# Shaping a minibinder against a SET domain protein

The target was a SET domain-containing protein from Betaproteobacteria.

Target sequence: MAIDKTRLIDHLQTEVYCRLGISKVHGIGVFALRSIPKGAKPLVSLIKIKEFDFTKKEIKKLPASVRKEVEMFCYYDSKKYMVPSIGLNSMNMAFYMNHSKEPNVRYLKNGDIVALKQIKTDEELFFDYDEAFGEKHTF

Starting minibinder: AVLRFLKSEFGSDLSYRELLEKAREAYRRDPDRFKERLNEGLADFKRDYGWIAFALVRQYFLAKVRGEIPA

Predicted complex (target, then binder):
């Protein structure tokens, strides 16, 4: 389904909460552009991401550096690779989210990200990779 | 998801430390094979939480296995 301008305007008015910035803890991070209420979804995407299956033969034809990048970010098993339809240059801002044992966001089972508490303007967003996605585990 | 993979791959009776050591040994022996097995073990997680969540959790765990971050 194509995105129309009316939906894009609504998105810009009501769903843009985040920016990238330099993190105190690690490289690039995700920061609140403006106050994010508890329960808000601060990284809503307008794009539905499909994935395409690729054979190992098809992946072997890629430049070696690109193949390694596919292996970094994409699912693969003994039979196939699955590559997102948006390609590797249109990465989601959520990829820059850093880890903390005191998170202020979490993932829902549908892949959405939700604020666990109010996040003030310019605060960094963190999720707990150990407890991320609604499950507790110990390493 | 990761703990379930570890128990399935290396034994349900092992402690966390033992499981991580087994993972580190398996990675050192054959990192390509280990990564394929890990991906297969996380397939349900990827289905449930999506590609981005899968990629982040996998890379965080692999960093632990490679000794790049603490256990």
């Amino acid at each position: 389904m194509a995105i129309d301008k009316t939906r894009l305007i609504d998105h810009l008015q009501t769903e843009v909460y985040c920016r990238l910035g330099i993190s105190k803890v690690h490289g690039i991070g995700v920061f609140a552009l403006r106050s994010i209420p508890k329960g808000a979804k601060p990284l809503v995407s307008l794009i539905k991401i499909k994935e395409f299956d690729f054979t190992k033969k098809e992946i072997k034809k890629l430049p070696a550096s690109v193949r390694k990048e596919v292996e970094m970010f994409c699912y693969y098993d003994s039979k196939k690779y699955m590559v997102p339809s948006i390609g590797l240059n249109s990465m989601n801002m959520a990829f820059y989210m850093n880890h903390s044992k005191e998170p202020n966001v979490r993932y829902l089972k549908n892949g959405d990200i939700v604020a666990l508490k109010q996040i003030k303007t310019d605060e960094e967003l963190f999720f707990d990779y150990d407890e991320a996605f609604g499950e507790k585990h110990t390493f | 998801a990761v703990l379930r993979f570890l128990k399935s791959e290396f034994g349900s009776d092992l402690s966390y430390r033992e499981l991580l050591e087994k993972a580190r040994e398996a990675y050192r022996r054959d990192p390509d094979r280990f990564k394929e097995r890990l991906n297969e073990g996380l397939a349900d997680f990827k289905r449930d939480y999506g590609w981005i969540a899968f990629a982040l959790v996998r890379q965080y765990f692999l960093a632990k296995v490679r000794g790049e971050i603490p256990a």

All structures and binding outcomes described here were computed, not measured.

## Helices 3 and 4 at the target surface

In round 1, K64M appeared inconsequential for predicted binding. The lysine on binder helix 4 only grazed target D130, and methionine merely brushed target F133. The starting design stayed.

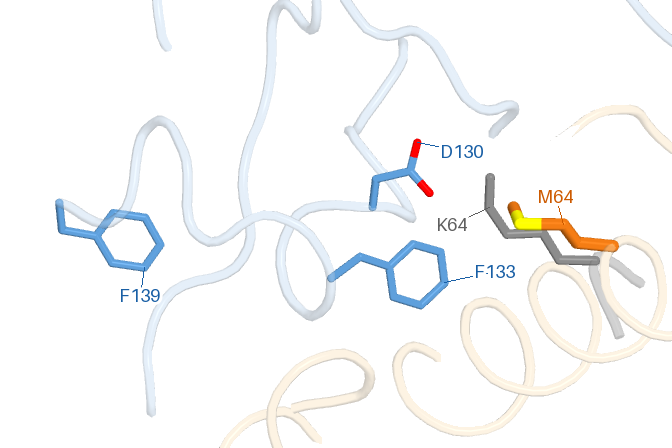
K64M near target D130 and F133, with the old side chain gray, the new one orange and target residues blue. In every panel, a dashed line is a polar contact in that particular model; the text goes by what most predictions agree on, which may be fewer bonds.

Round 2, Y16F/Y60K, left predicted binding about the same. Position 16, on helix 2, lost its packing against target T138 and F139. On helix 4, lysine gave up the tyrosine's contact with target H99 and hydrogen bond to D130, but lay against Y129 and F133, perhaps compensating. Neither change was kept.

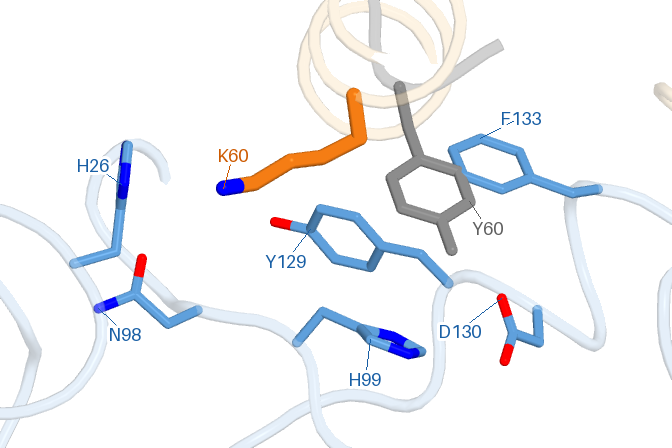
Y60K among target H99, Y129, D130 and F133.

In round 3, the predictions placed D32R/V57L above the starting design. On helix 3, arginine replaced an aspartate with no steady partner, forming a salt bridge to target E71 and a hydrogen bond to Y81. On helix 4, the longer leucine reached target A132 as well as F133. Either could have outweighed the losses, which included binder E36's salt bridge to target K56. Both changes were carried forward.

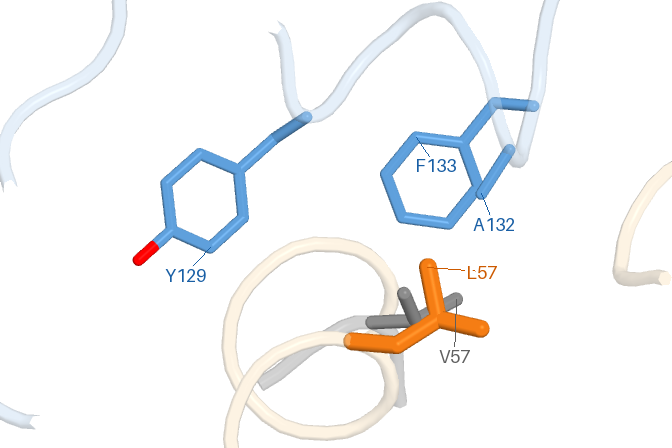
V57L beside target Y129, A132 and F133.

Round 4's K46F/Y60K appeared detrimental to modelled binding and was dropped. Phenylalanine on helix 3 packed against target E51, Y75 and M82 but could not reproduce the lysine's salt bridge to E51. Position 60 again lost its bond to target D130. Y60K had been tolerated earlier, which cast suspicion on K46F, though neither was tested alone.

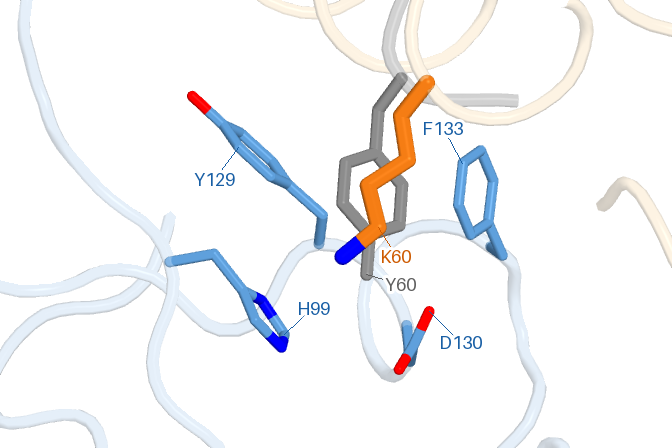
Y60K with target H99, Y129, D130 and F133.

## The target's 71–76 stretch and the patch around F95

In round 5, I52E/R58K strengthened predicted binding, and both helix 4 changes joined the best design so far. Glutamate still lay against target I49 and F95, while its polar tip added a hydrogen bond to N92. At 58, arginine had bonded to the backbone of target M72 and C74; lysine bonded to that of E71 and C74 and packed against M72.

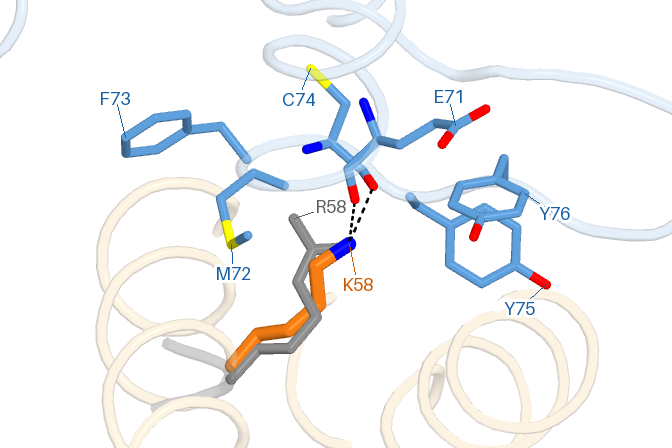
R58K beside target E71, M72 and C74.

Round 6, N39V/D48S, was predicted to fall below the best design so far and was set aside. On helix 3, valine still touched target Y75 and Y76, but lacked the amide that had bonded to Y76's backbone. Serine barely reached target K109, where aspartate had rested. Either loss could have mattered.

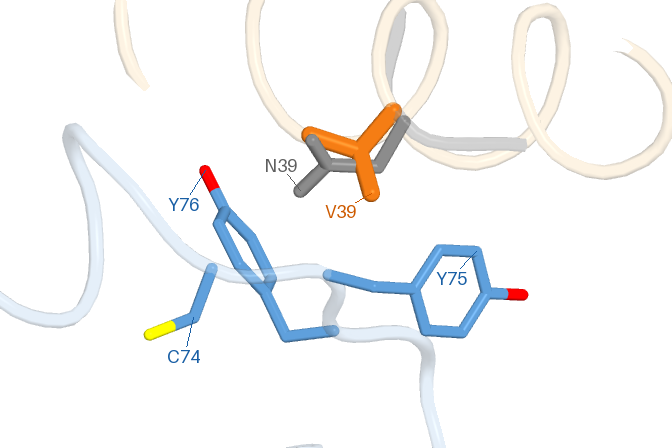
N39V next to target C74, Y75 and Y76.

In round 7, L56M appeared to make little difference to predicted binding and was not adopted. Methionine kept this helix 4 position against target A94, F95 and Y107 and extended to F127 and Y129. Touching more of the surface brought no clear reward.

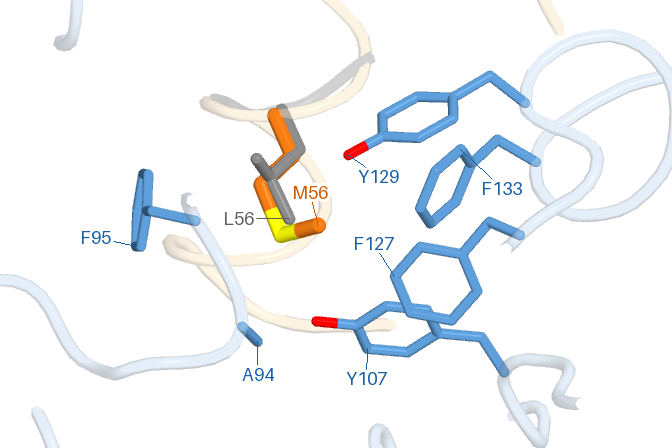
L56M among target A94, F95, Y107, F127 and Y129.

Round 8's L3F/F54N greatly weakened predicted binding and was discarded. Binder L3, on helix 1, had rested on target E135, and binder F54, on helix 4, on target C74 and Y75. The variant could not be placed reliably, so its contacts were unknown. Losing an aromatic ring at 54 or adding bulk at 3 might have upset the interface or the binder's fold.

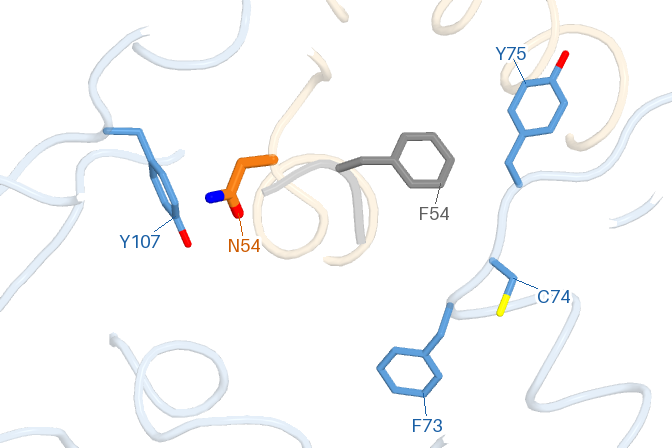
F54N near target C74 and Y75, with the variant laid onto the earlier design's pose.

In round 9, the calculations put K58W/K64M far below the best design so far, which stayed. Tryptophan packed against target M72 and bonded to its backbone, but lost the bonds to E71 and C74. Methionine exchanged the salt bridge that binder K64 by now made with target D130 for contact with target F133. Greasy contact probably made a poor substitute for these polar links.

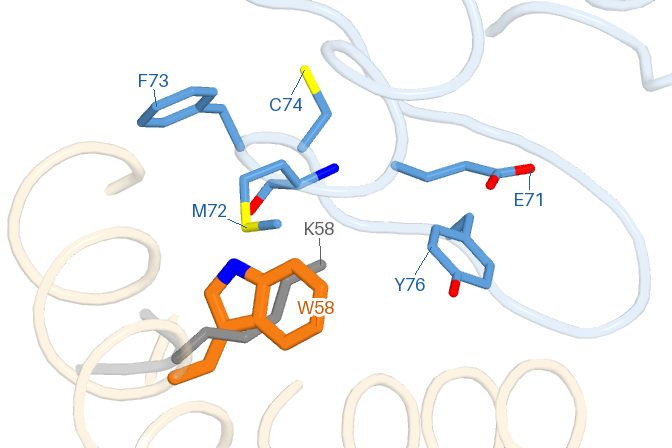
K58W beside target E71, M72 and C74.

L56Y, in round 10, appeared harmful to predicted binding and was dropped. Tyrosine kept target F95, reached Y129 and bonded to the backbone of M97, but left A94 and Y107, which both leucine and methionine had touched. The site seemed to suit an aliphatic chain better than a rigid, polar-tipped ring.

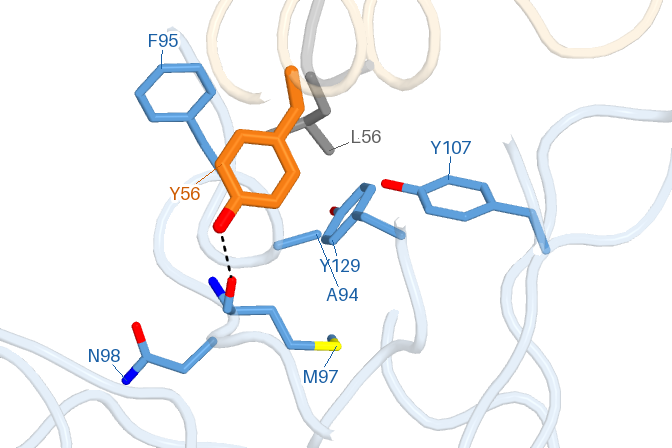
L56Y among target A94, F95, M97, Y107 and Y129.

## Around target Y107, Y76 and the rim

In round 11, A1S/A53K weakened modelled binding and was not kept. The binder's first residue lost its backbone hydrogen bond with target F133. On helix 4, lysine reached beyond target Y107 to F133 and bonded to G111's backbone, but binder D48 and Y49 lost packing along target residues 107–109. The long side chain may have crowded its neighbours.

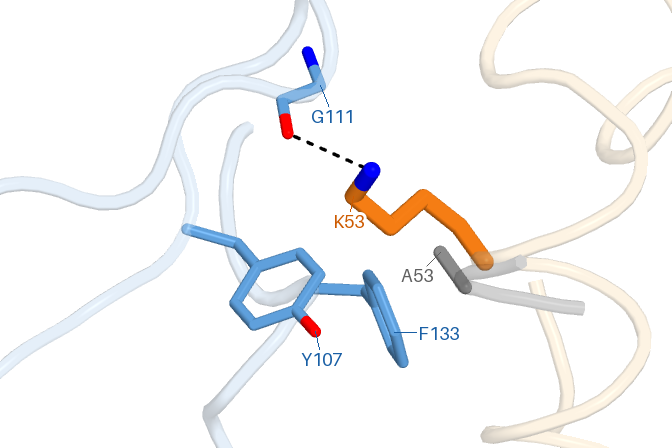
A53K beside target Y107, G111 and F133.

The predictions ranked round 12, N39Q/R66A, below the best design so far, and it was set aside. Glutamine, like valine before it, touched target Y75 and Y76 without the backbone bond, suggesting that the amide's reach mattered too. Alanine on helix 4 removed only a glancing contact with target M72, though its share of the result was unknown.

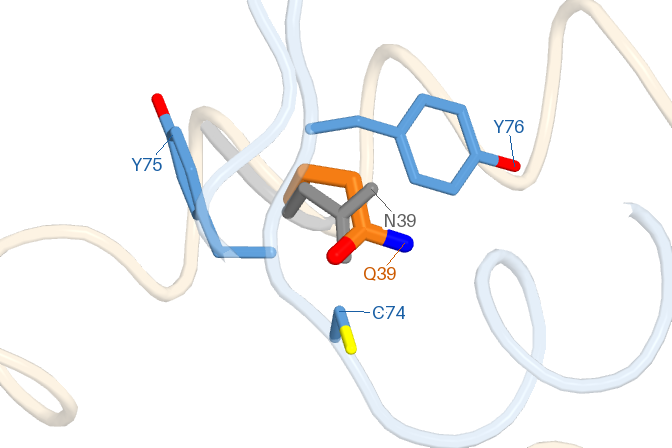
N39Q next to target C74, Y75 and Y76.

In round 13, Y27E/L56M appeared beneficial to predicted binding, and both changes were carried forward. Methionine again added target Y129, while elsewhere binder K35 settled against target E71 and M72, and binder A1 bonded to target E135. Since L56M alone had been neutral, Y27E probably contributed, by itself or in combination. Position 27, on helix 2, had no steady target contact before or after to explain how.

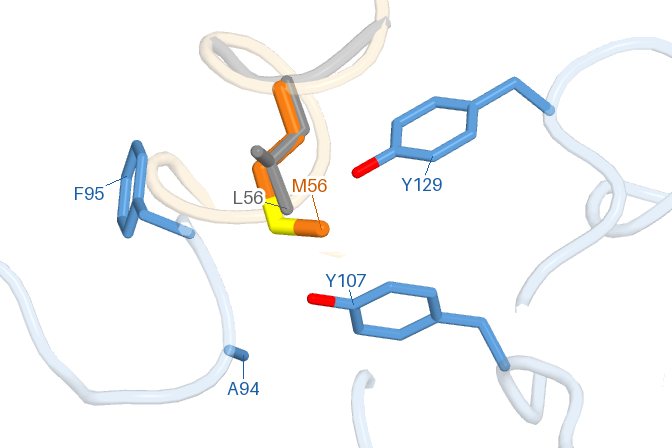
L56M with target A94, F95, Y107 and Y129.

Round 14's reversal, K58R, weakened predicted binding, so lysine stayed. Arginine bonded to the backbone of target M72 and C74, giving up the E71 bond and the packing against M72. Of the residues tried here, only lysine combined that packing with a bond to target C74, a plausible reason for its advantage.

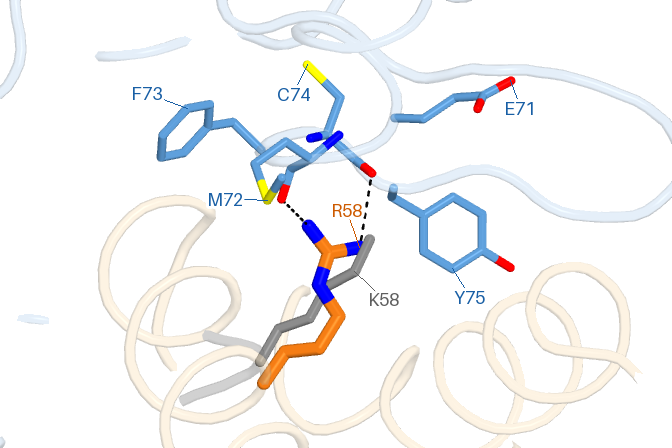
K58R beside target E71, M72 and C74.

## The binder's tail and the surface near target F133

In round 15, A71P was computed to be level with the best design so far and was not adopted. Neither alanine nor proline at the binder's last position made steady contact with the target.

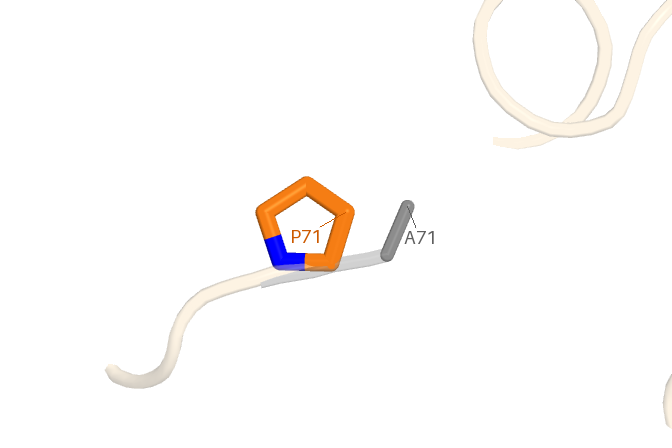
A71P, with no target residue close enough to be drawn.

In round 16, Y49R appeared favorable for predicted binding and was kept. The tyrosine on helix 3 had lain against target Y107, L108, K109 and F133. Arginine retained only K109 as a packing partner but hydrogen-bonded to the backbone of target K109 and A132. Its long side chain, rich in hydrogen-bond donors, probably suited these backbone oxygens better than a ring did.

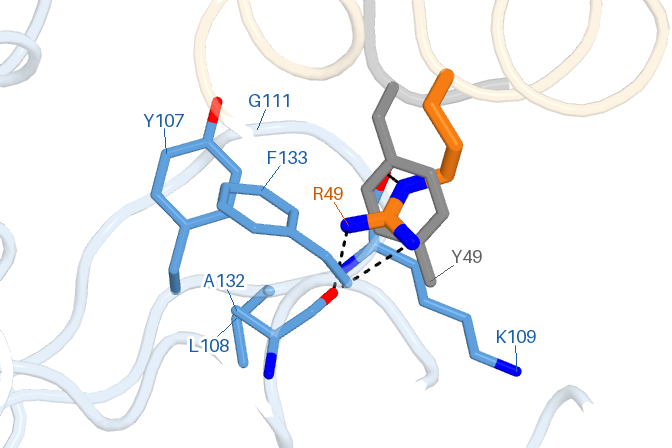
Y49R among target Y107, K109, A132 and F133.

Round 17's Q59I/Y60W sharply weakened predicted binding and was discarded. On helix 4, isoleucine kept contact with target F73 but lost the glutamine's bond to M72's backbone. Tryptophan packed against target Y129, D130 and E135, but lost H99 and the tyrosine's bond to D130. Because losing that bond had been tolerated in round 2, the change at 59 or the larger ring may have mattered more.

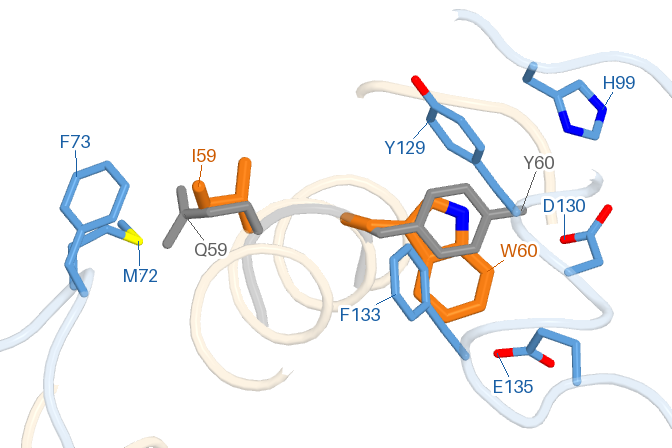
Q59I/Y60W near target M72, F73, H99, Y129 and D130.

## What this target wants from a binder

The best design overall came from round 16. It carried Y27E/D32R/Y49R/I52E/L56M/V57L/R58K and was predicted to bind far better than the start, with a confidently modelled interface.

Final sequence: AVLRFLKSEFGSDLSYRELLEKAREAERRDPRRFKERLNEGLADFKRDRGWEAFAMLKQYFLAKVRGEIPA

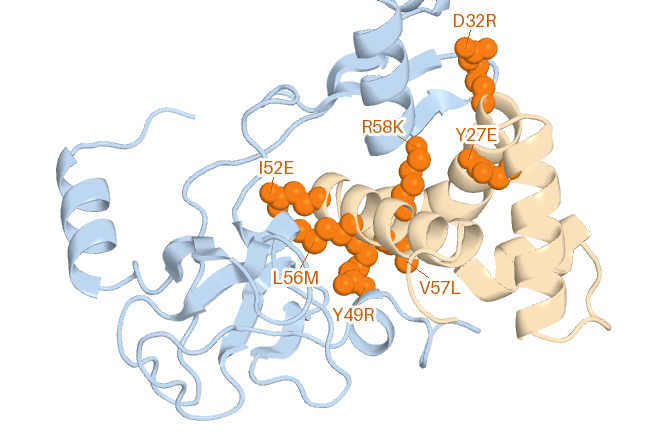
The final complex, with the target pale blue, the binder pale orange and side chains that differ from the start as orange spheres.

Above all, the predictions favored polar side chains of a suitable length to reach the target's backbone. Single changes supported arginine at binder position 49, facing target K109 and A132, and lysine at 58, facing target E71 and C74. Paired changes suggested keeping asparagine at 39 for target Y76 and glutamine at 59 for target M72.

Alongside these bonds, the favored design packed binder W51 and M56 against target F95, binder F54 against target Y75, and binder L57 against target F133. Leucine or methionine suited position 56, while binder E52 and Y60 combined packing with hydrogen bonds. Positive charges at binder 32, 46 and 64 met target E71, E51 and D130, respectively.

The predictions disfavored tyrosine at 56, arginine at 58 and most designs that traded polar links for hydrophobic contact. Less certainly, they argued against a long side chain at 53 or a small polar one at 54. Extra contact alone was not enough: the side chain's length and chemistry also had to suit the site.